The surface that this minibinder covered on its target, the nucleoside diphosphate kinase regulator from Hyphomicrobiales, was a patchwork of helices, strands and loops. It included a hydrophobic patch of valine and isoleucine bordered by aspartates, and a stretch bearing a tryptophan and two arginines. The 63-residue binder met it mainly with its second and third helices and the loop after its first.

Target sequence: MTSSSKGPRPAIVLTSEDHLLLSRTVAGAGEGMADLAAELGRELDRARILPEGRSSADHVRIGSVVSYRDEATGKESTITLVRPQEADVDAGKISVMTPIGVALIGMAAQKSINWVTRSGETRRLTVTQVTDPADLAEAS

Starting binder sequence: SYLEKLAEDIEEFIRKEMPDAEVVMEIFRLLREGATEEEKPEVERIIKRINRVHKEVYTGENQ

Predicted structure:
């Protein structure tokens, strides 16, 4: 039984394109990622899917540049959330198939969630800024 | 070289502890900050190698 003090997190918000892509990613996940794929799959089942062609600049999507703050340390980090095959930690491109990636996908800016590190520690993070990939393309 | 030993130790750390991505990002930052001009090419090579190991660990291909 889940803790009585914790309700389910709010449903994540995804574009229809991201929902499809993430569903395929979960279906193709290998044995080493089974637990993570199950967690992401559960969030996908609860997700609010935006109408086709619609997006929200305020929510994290594949390709978003995301700034977040670890509330325990105050450390702020900036990453780009990507598909697993595009992962490049050196370039700050973090796969959605990671604990932090699953925690961030579909989150609204200025919202906080708990996430569990690979060592099993629960941390709280706050998304401080989301930059939509469409906005990045316009700036170039 | 000491950079090769350091790279091997970092790769072993990644395989054994499976650190979160932001820890690996910090390691790369520190490697670059500590590199002399002469060391920069080797540092970039080992970062690419470590980056690949990290990706392999997170796809479940630990061979």
């Amino acid at each position: 039984m889940t803790s009585s003090s914790k309700g389910p997190r709010p449903a994540i918000v995804l574009t229809s394109e991201d929902h499809l892509l993430l569903s395929r990613t979960v279906a193709g996940a290998g044995e080493g990622m089974a637990d993570l794929a199950a967690e992401l799959g559960r969030e996908l089942d609860r997700a609010r899917i935006l109408p086709e062609g619609r997006s929200s600049a305020d929510h994290v999507r594949i390709g978003s540049v995301v700034s977040y703050r670890d509330e325990a340390t105050g450390k702020e980090s900036t990453i780009t959330l990507v598909r697993p095959q595009e992962a490049d930690v050196d370039a700050g491109k973090i796969s959605v198939m990671t604990p932090i990636g699953v925690a961030l996908i579909g989150m609204a800016a200025q919202k906080s969630i708990n996430w569990v590190t690979r060592s099993g520690e629960t941390r709280r993070l706050t998304v401080t800024q989301v930059t939509d990939p469409a906005d990045l393309a316009e700036a170039s | 070289s000491y950079l090769e030993k350091l790279a091997e130790d970092i790769e072993e750390f990644i395989r054994k502890e499976m650190p979160d991505a932001e820890v690996v990002m910090e390691i790369f930052r520190l490697l670059r900050e500590g590199a002399t001009e002469e060391e920069k090419p080797e540092v970039e090579r080992i970062i690419k190698r470590i980056n690949r190991v990290h990706k392999e660990v997170y796809t479940g291909e630990n061979q």

All structures and changes in binding described here came from computation, not experiment. Each candidate was built from, and compared with, the reference: the best design up to that point, initially the starting binder. Mutations always refer to the binder.

## Candidate 1: Arg32Asn

Arg32, in helix 2, formed a salt bridge with the target's Asp90. Replacing it with asparagine was predicted to be damaging. No reliable binding pose emerged, but a short, neutral amide would probably lack both the reach and the charge to pair with the aspartate.

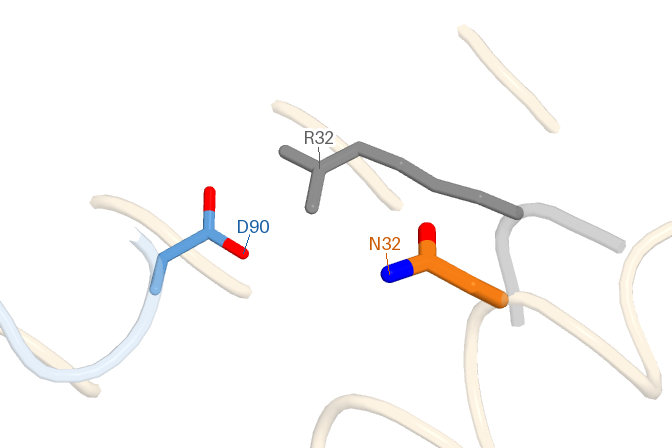
Arg32Asn is shown with target Asp90, with the old side chain in gray, the new one in orange and the target residue in blue. Only one of the repeated predictions is pictured each time, with dashes for its possible hydrogen bonds; a bond that most other predictions lack is treated as absent in the text.

## Candidate 2: Ile47Arg

Ile47Arg placed a positive charge in helix 3, where isoleucine had rested against the same target Asp90. The candidate ranked lower, and its placement was uncertain. Although arginine can pair with aspartate, it may have crowded a site already served by the binder's Arg32.

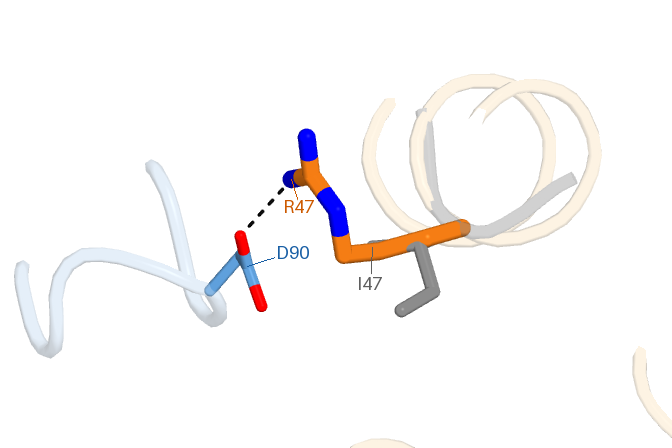
Ile47Arg is shown with target Asp90.

## Candidate 3: Tyr58Arg

Further along helix 3, Tyr58 lay against the target's Thr98. With arginine there, the design was predicted to bind worse. Its new contacts could not be established, though a flexible, charged chain was plausibly a poor substitute for a flat ring.

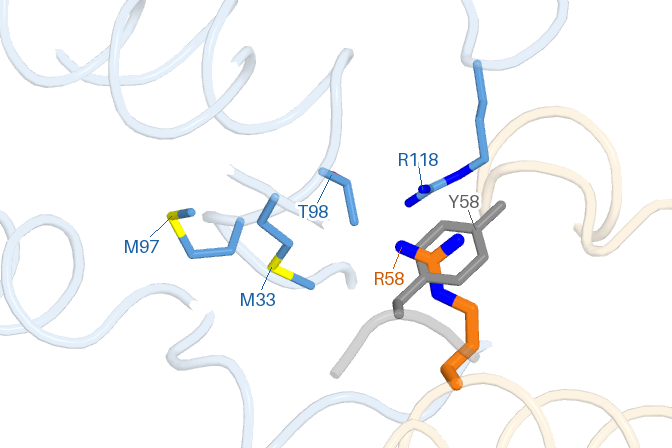
Tyr58Arg appears with target Met33, Met97, Thr98 and Arg118.

## Candidate 4: Asn51Met and Tyr58Gln

Asn51, in helix 3, hydrogen-bonded to the target's Asp88 and the backbone of its Val89 and Asp90. It became methionine, while Tyr58, the partner of target Thr98, became glutamine. The pair scored below the reference and gave no dependable pose. Losing either the amide's hydrogen bonds or the aromatic ring could have been responsible.

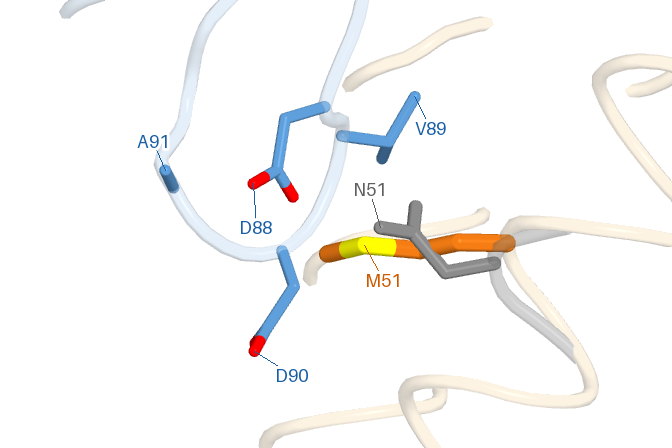
Asn51Met, laid onto the reference pose, appears with target Asp88, Val89, Asp90 and Ala91.

## Candidate 5: Arg32Val

Arg32Val exchanged the salt-bridge partner of target Asp90 for a small hydrophobic residue. The modelled interaction got weaker, and the binder could not be placed with confidence. Since polar asparagine had also fared poorly, the likely common cause was the loss of arginine's long, positive side chain.

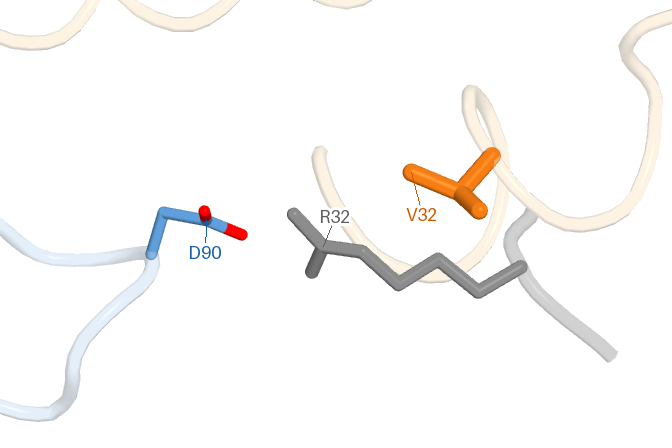
Arg32Val is shown with target Asp90.

## Candidate 6: Asn51Phe

Asn51Phe put an aromatic ring where the amide had hydrogen-bonded to target Asp88, Val89 and Asp90. This candidate ranked lower, with its pose unresolved. Like methionine, phenylalanine is larger and nonpolar, so it probably left those polar target groups without a partner.

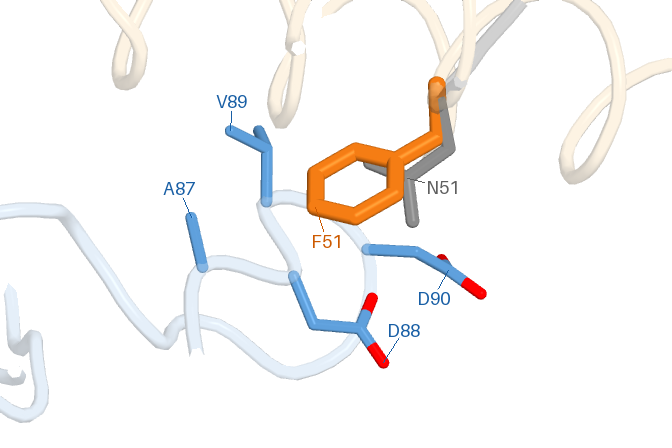
Asn51Phe, laid onto the reference pose, appears with target Ala87, Asp88, Val89 and Asp90.

## Candidate 7: Tyr2Arg and Lys16Arg

Tyr2 and Lys16, helix 1 residues with no consistent target contact, both became arginine. The combination was predicted to be advantageous and became the reference.

Neither arginine engaged the target, but binder Asp20 gained packing against target Arg118, as did binder Ala21 against target Val89. The mutations may have subtly adjusted the loop after helix 1, although neither could be credited individually.

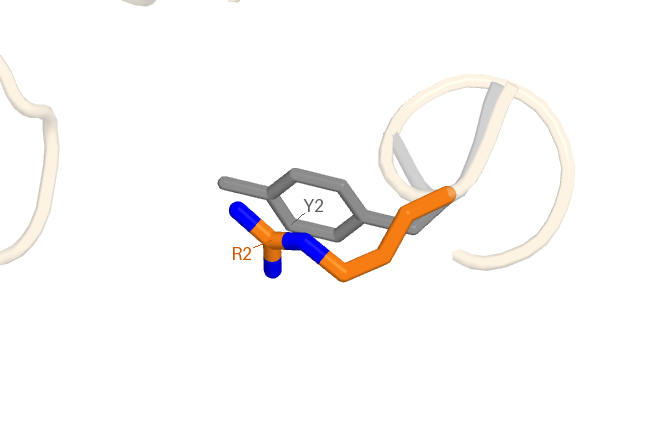
Tyr2Arg is shown with the old binder laid onto the new pose and no target residue near enough to draw.

## Candidate 8: Glu22Asp

In the new reference, Glu22 of helix 2 formed a salt bridge with target Arg123. Glu22Asp kept the charge but shortened the side chain by one carbon. It scored below the reference.

Asp22 made no lasting target contact. Binder Asp20 picked up target Pro99 but lost its hydrogen bond to the target's Arg118 backbone, and binder Ala21 left target Val89. The salt bridge apparently depended on reach as well as charge.

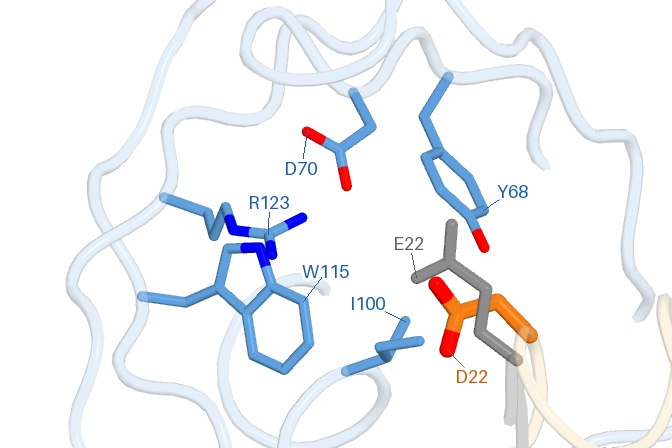
Glu22Asp appears with target Tyr68, Asp70, Ile100, Trp115 and Arg123.

## Candidate 9: Ala21Glu and Val24Lys

These helix 2 mutations introduced charges opposite the hydrophobic patch, where Ala21 had touched target Val89 and Ile94, and Val24 had touched that same valine. The design was predicted to bind far worse, and no trustworthy pose was found. Burying long, charged side chains against nonpolar ones was probably costly, though the share of each mutation remained unknown.

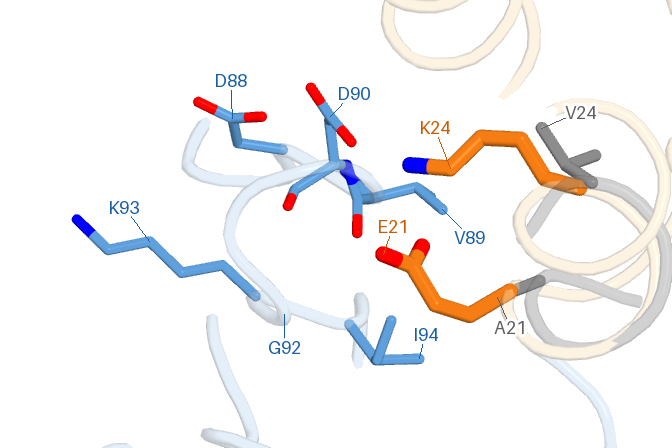
Ala21Glu and Val24Lys, laid onto the reference pose, appear with target residues including Val89, Asp90 and Ile94.

## Candidate 10: Glu38Gly

Glu38, in helix 3, had no stable contact with the target, and Glu38Gly removed its side chain. The modelled interaction got much stronger, and the mutation joined the two arginines in the reference.

Gly38 did not engage the target either, so the contacts did not explain the gain. Glycine's backbone freedom, or the removal of a negative charge, might have helped indirectly.

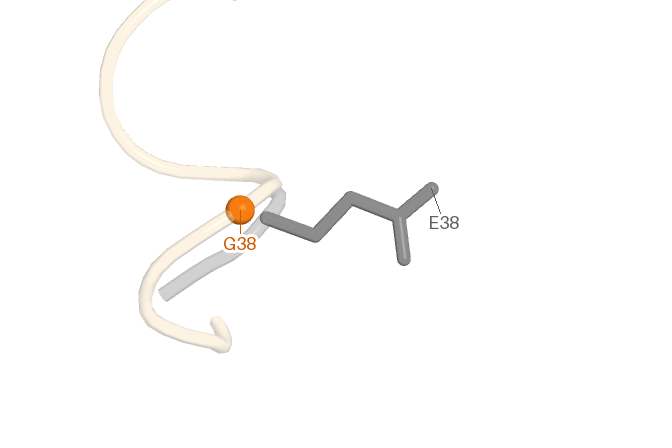
Glu38Gly is shown with the old binder laid onto the new pose and no target residue within drawing range.

## Candidate 11: Glu22Arg

Glu22Arg reversed the charge of the residue paired with target Arg123. The candidate ranked far lower and had no well-defined pose. Aspartate had already failed to keep this salt bridge, and arginine probably added repulsion to its loss.

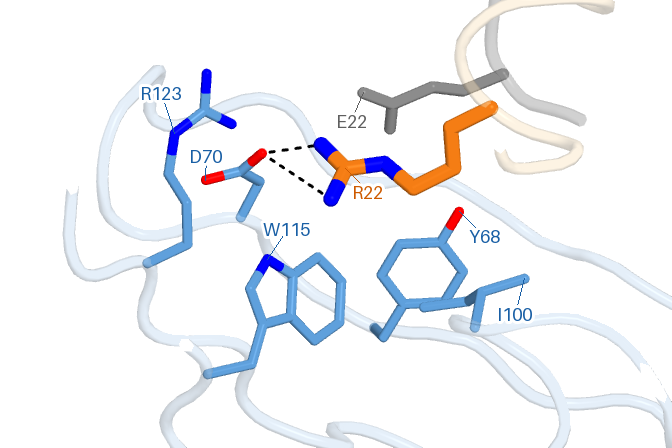
Glu22Arg appears with target Tyr68, Asp70, Ile100, Trp115 and Arg123.

## Candidate 12: Glu61Leu

Glu61, in the binder's C-terminal tail, had no regular partner on the target. Changing it to leucine was predicted to be damaging.

Leu61 did pack against target Met33, but binder Glu17 lost a backbone hydrogen bond to target Arg118, while binder Asp20 and Ala21 parted from target Trp115 and Val89, respectively. The added hydrophobic contact seemingly did not repay those losses.

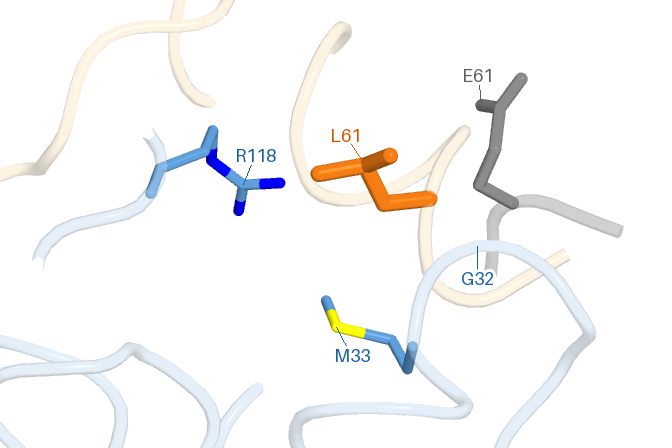
Glu61Leu is shown with target Gly32, Met33 and Arg118.

## Candidate 13: Arg49Met

Arg49Met made a helix 3 position nonpolar where arginine had formed no persistent target contact. The candidate scored above the reference and replaced it.

Met49 also stayed out of the interface, but binder Phe28 gained packing against target Val89. Methionine may have altered how the helices settled together, bringing that ring closer to the hydrophobic patch.

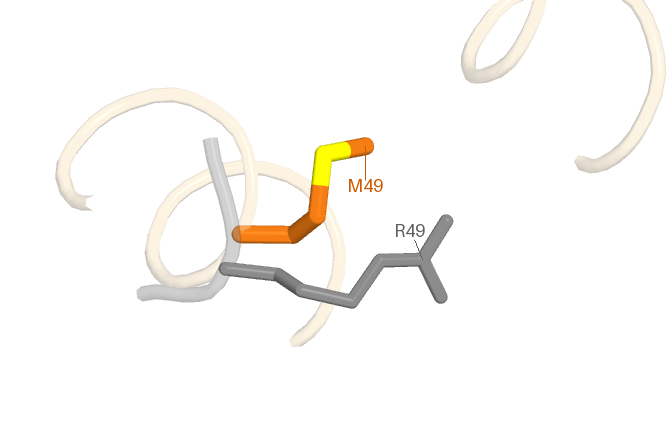
Arg49Met is shown with no target residue close enough to draw.

## Candidate 14: Val57Ala

Val57, in helix 3, only grazed target Met33. Trimming it to alanine was predicted to be tolerated, with about the same ranking, and the reference was kept. Ala57 had no steady contact, suggesting that valine's light touch had contributed little.

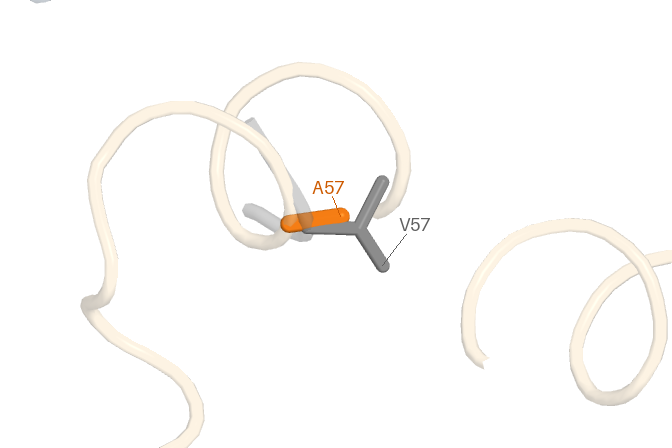
Val57Ala is shown with no target residue within drawing range.

## Candidate 15: Met18Gly

Met18, in the loop after helix 1, hydrogen-bonded through its backbone to target Arg118. With glycine in its place, the modelled interaction got much weaker.

Gly18 merely brushed that arginine, binder Asp20 lost its packing against target Thr117 and Arg118, and binder Glu22 lost its salt bridge. New contacts from binder Asp20, Glu22 and Tyr58 to target Pro99, Tyr68 and Leu36, respectively, did not compensate. Glycine probably loosened the loop: even a backbone contact can depend on the side chain that restrains it.

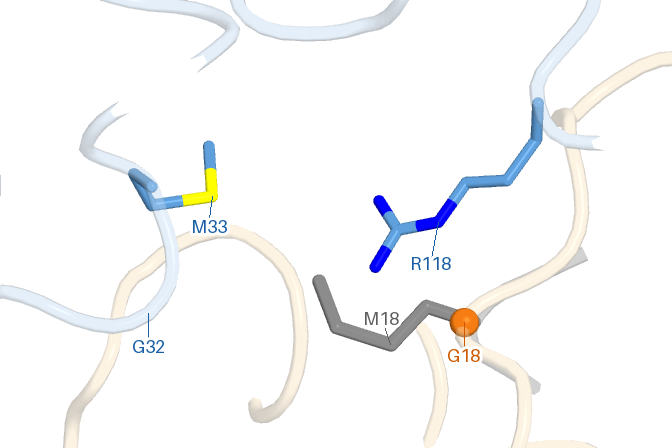
Met18Gly appears with target Gly32, Met33 and Arg118.

## Candidate 16: Lys55Pro and Tyr58Phe

In helix 3, Lys55 lay against target Gln85 and Ala87 and hydrogen-bonded to the glutamine's backbone, while Tyr58 touched target Met33, Thr98 and Pro99. Mutating them to proline and phenylalanine, respectively, was predicted to be highly damaging.

The pose shifted. Pro55 held no contact, while Phe58 moved onto target Val89 and Ile94 and made a backbone hydrogen bond with target Ser95. Other contacts formed, but binder Glu17 lost its hydrogen bond and Glu22 its salt bridge. Proline, which disrupts helices, was the likelier cause, but neither mutation was tested alone.

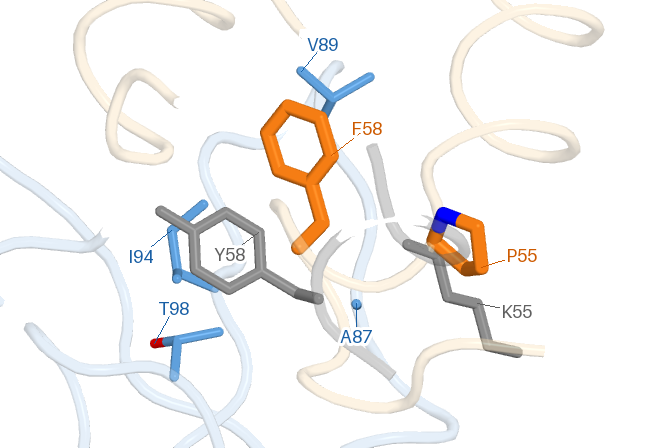
Lys55Pro and Tyr58Phe appear with target Ala87, Val89, Ile94 and Thr98, with the old binder laid onto the new pose.

## Candidate 17: Asp20Tyr and Ile47Arg

The loop residue Asp20 nestled against target Trp115, Thr117 and Arg118 and hydrogen-bonded to the arginine's backbone. Asp20Tyr was combined with Ile47Arg, at the position touching target Asp90. The pair scored far below the reference, without a reliable pose. Ile47Arg alone had been less damaging in an earlier background, so the bulky tyrosine probably added harm by disrupting the loop's fit.

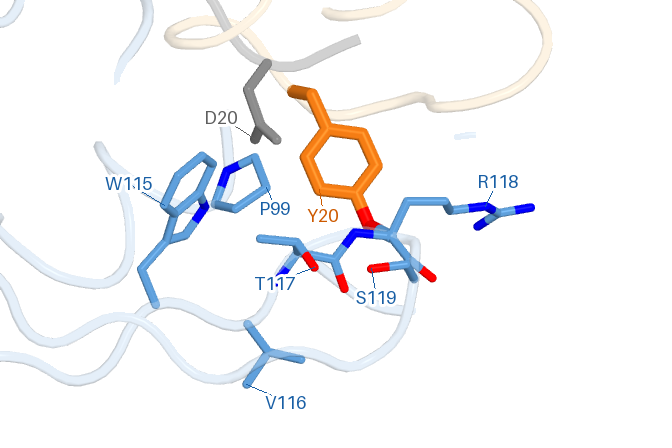
Asp20Tyr is shown with target residues including Pro99, Trp115, Thr117 and Arg118.

## The final design and what the target favored

Candidate 13 was the best overall. It carried Tyr2Arg, Lys16Arg, Glu38Gly and Arg49Met, ranked far higher than the starting binder, and had a confidently predicted interface.

Final binder sequence: SRLEKLAEDIEEFIRREMPDAEVVMEIFRLLREGATEGEKPEVERIIKMINRVHKEVYTGENQ

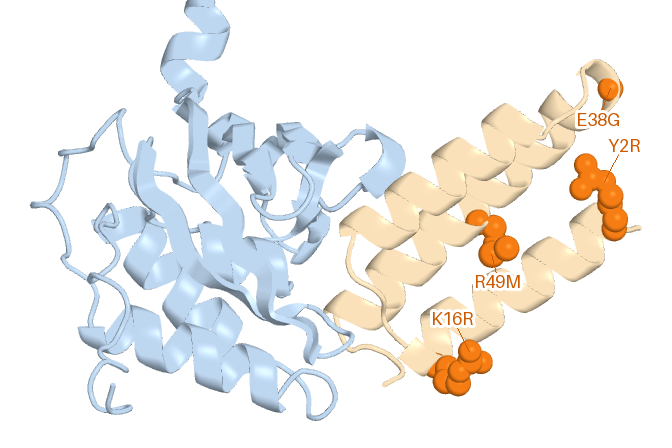
The final complex is shown with the target in pale blue, the binder in pale orange and the side chains that differ from the start as orange spheres.

The predictions favored preserving the interface, since every retained mutation lay outside it. At its core, nonpolar binder residues Ala21, Val24, Met25 and Phe28 covered the patch formed by target Val89 and Ile94. Around target Asp88 and Asp90, the preferred binder residues were a long, positive Arg32, a hydrophobic Ile47 and a small, hydrogen-bonding Asn51. Elsewhere, the models favored the binder's compact Asp20 beside target Trp115 and Arg118, its full-length Glu22 opposite target Arg123, and an intact helix 3 presenting Lys55 and aromatic Tyr58 to target Gln85 and Thr98.

The predictions argued against charges facing the hydrophobic patch, shortened or reversed salt-bridge partners, bulky replacements for small hydrogen-bonding residues, glycine at binder position 18 and, probably, proline in helix 3.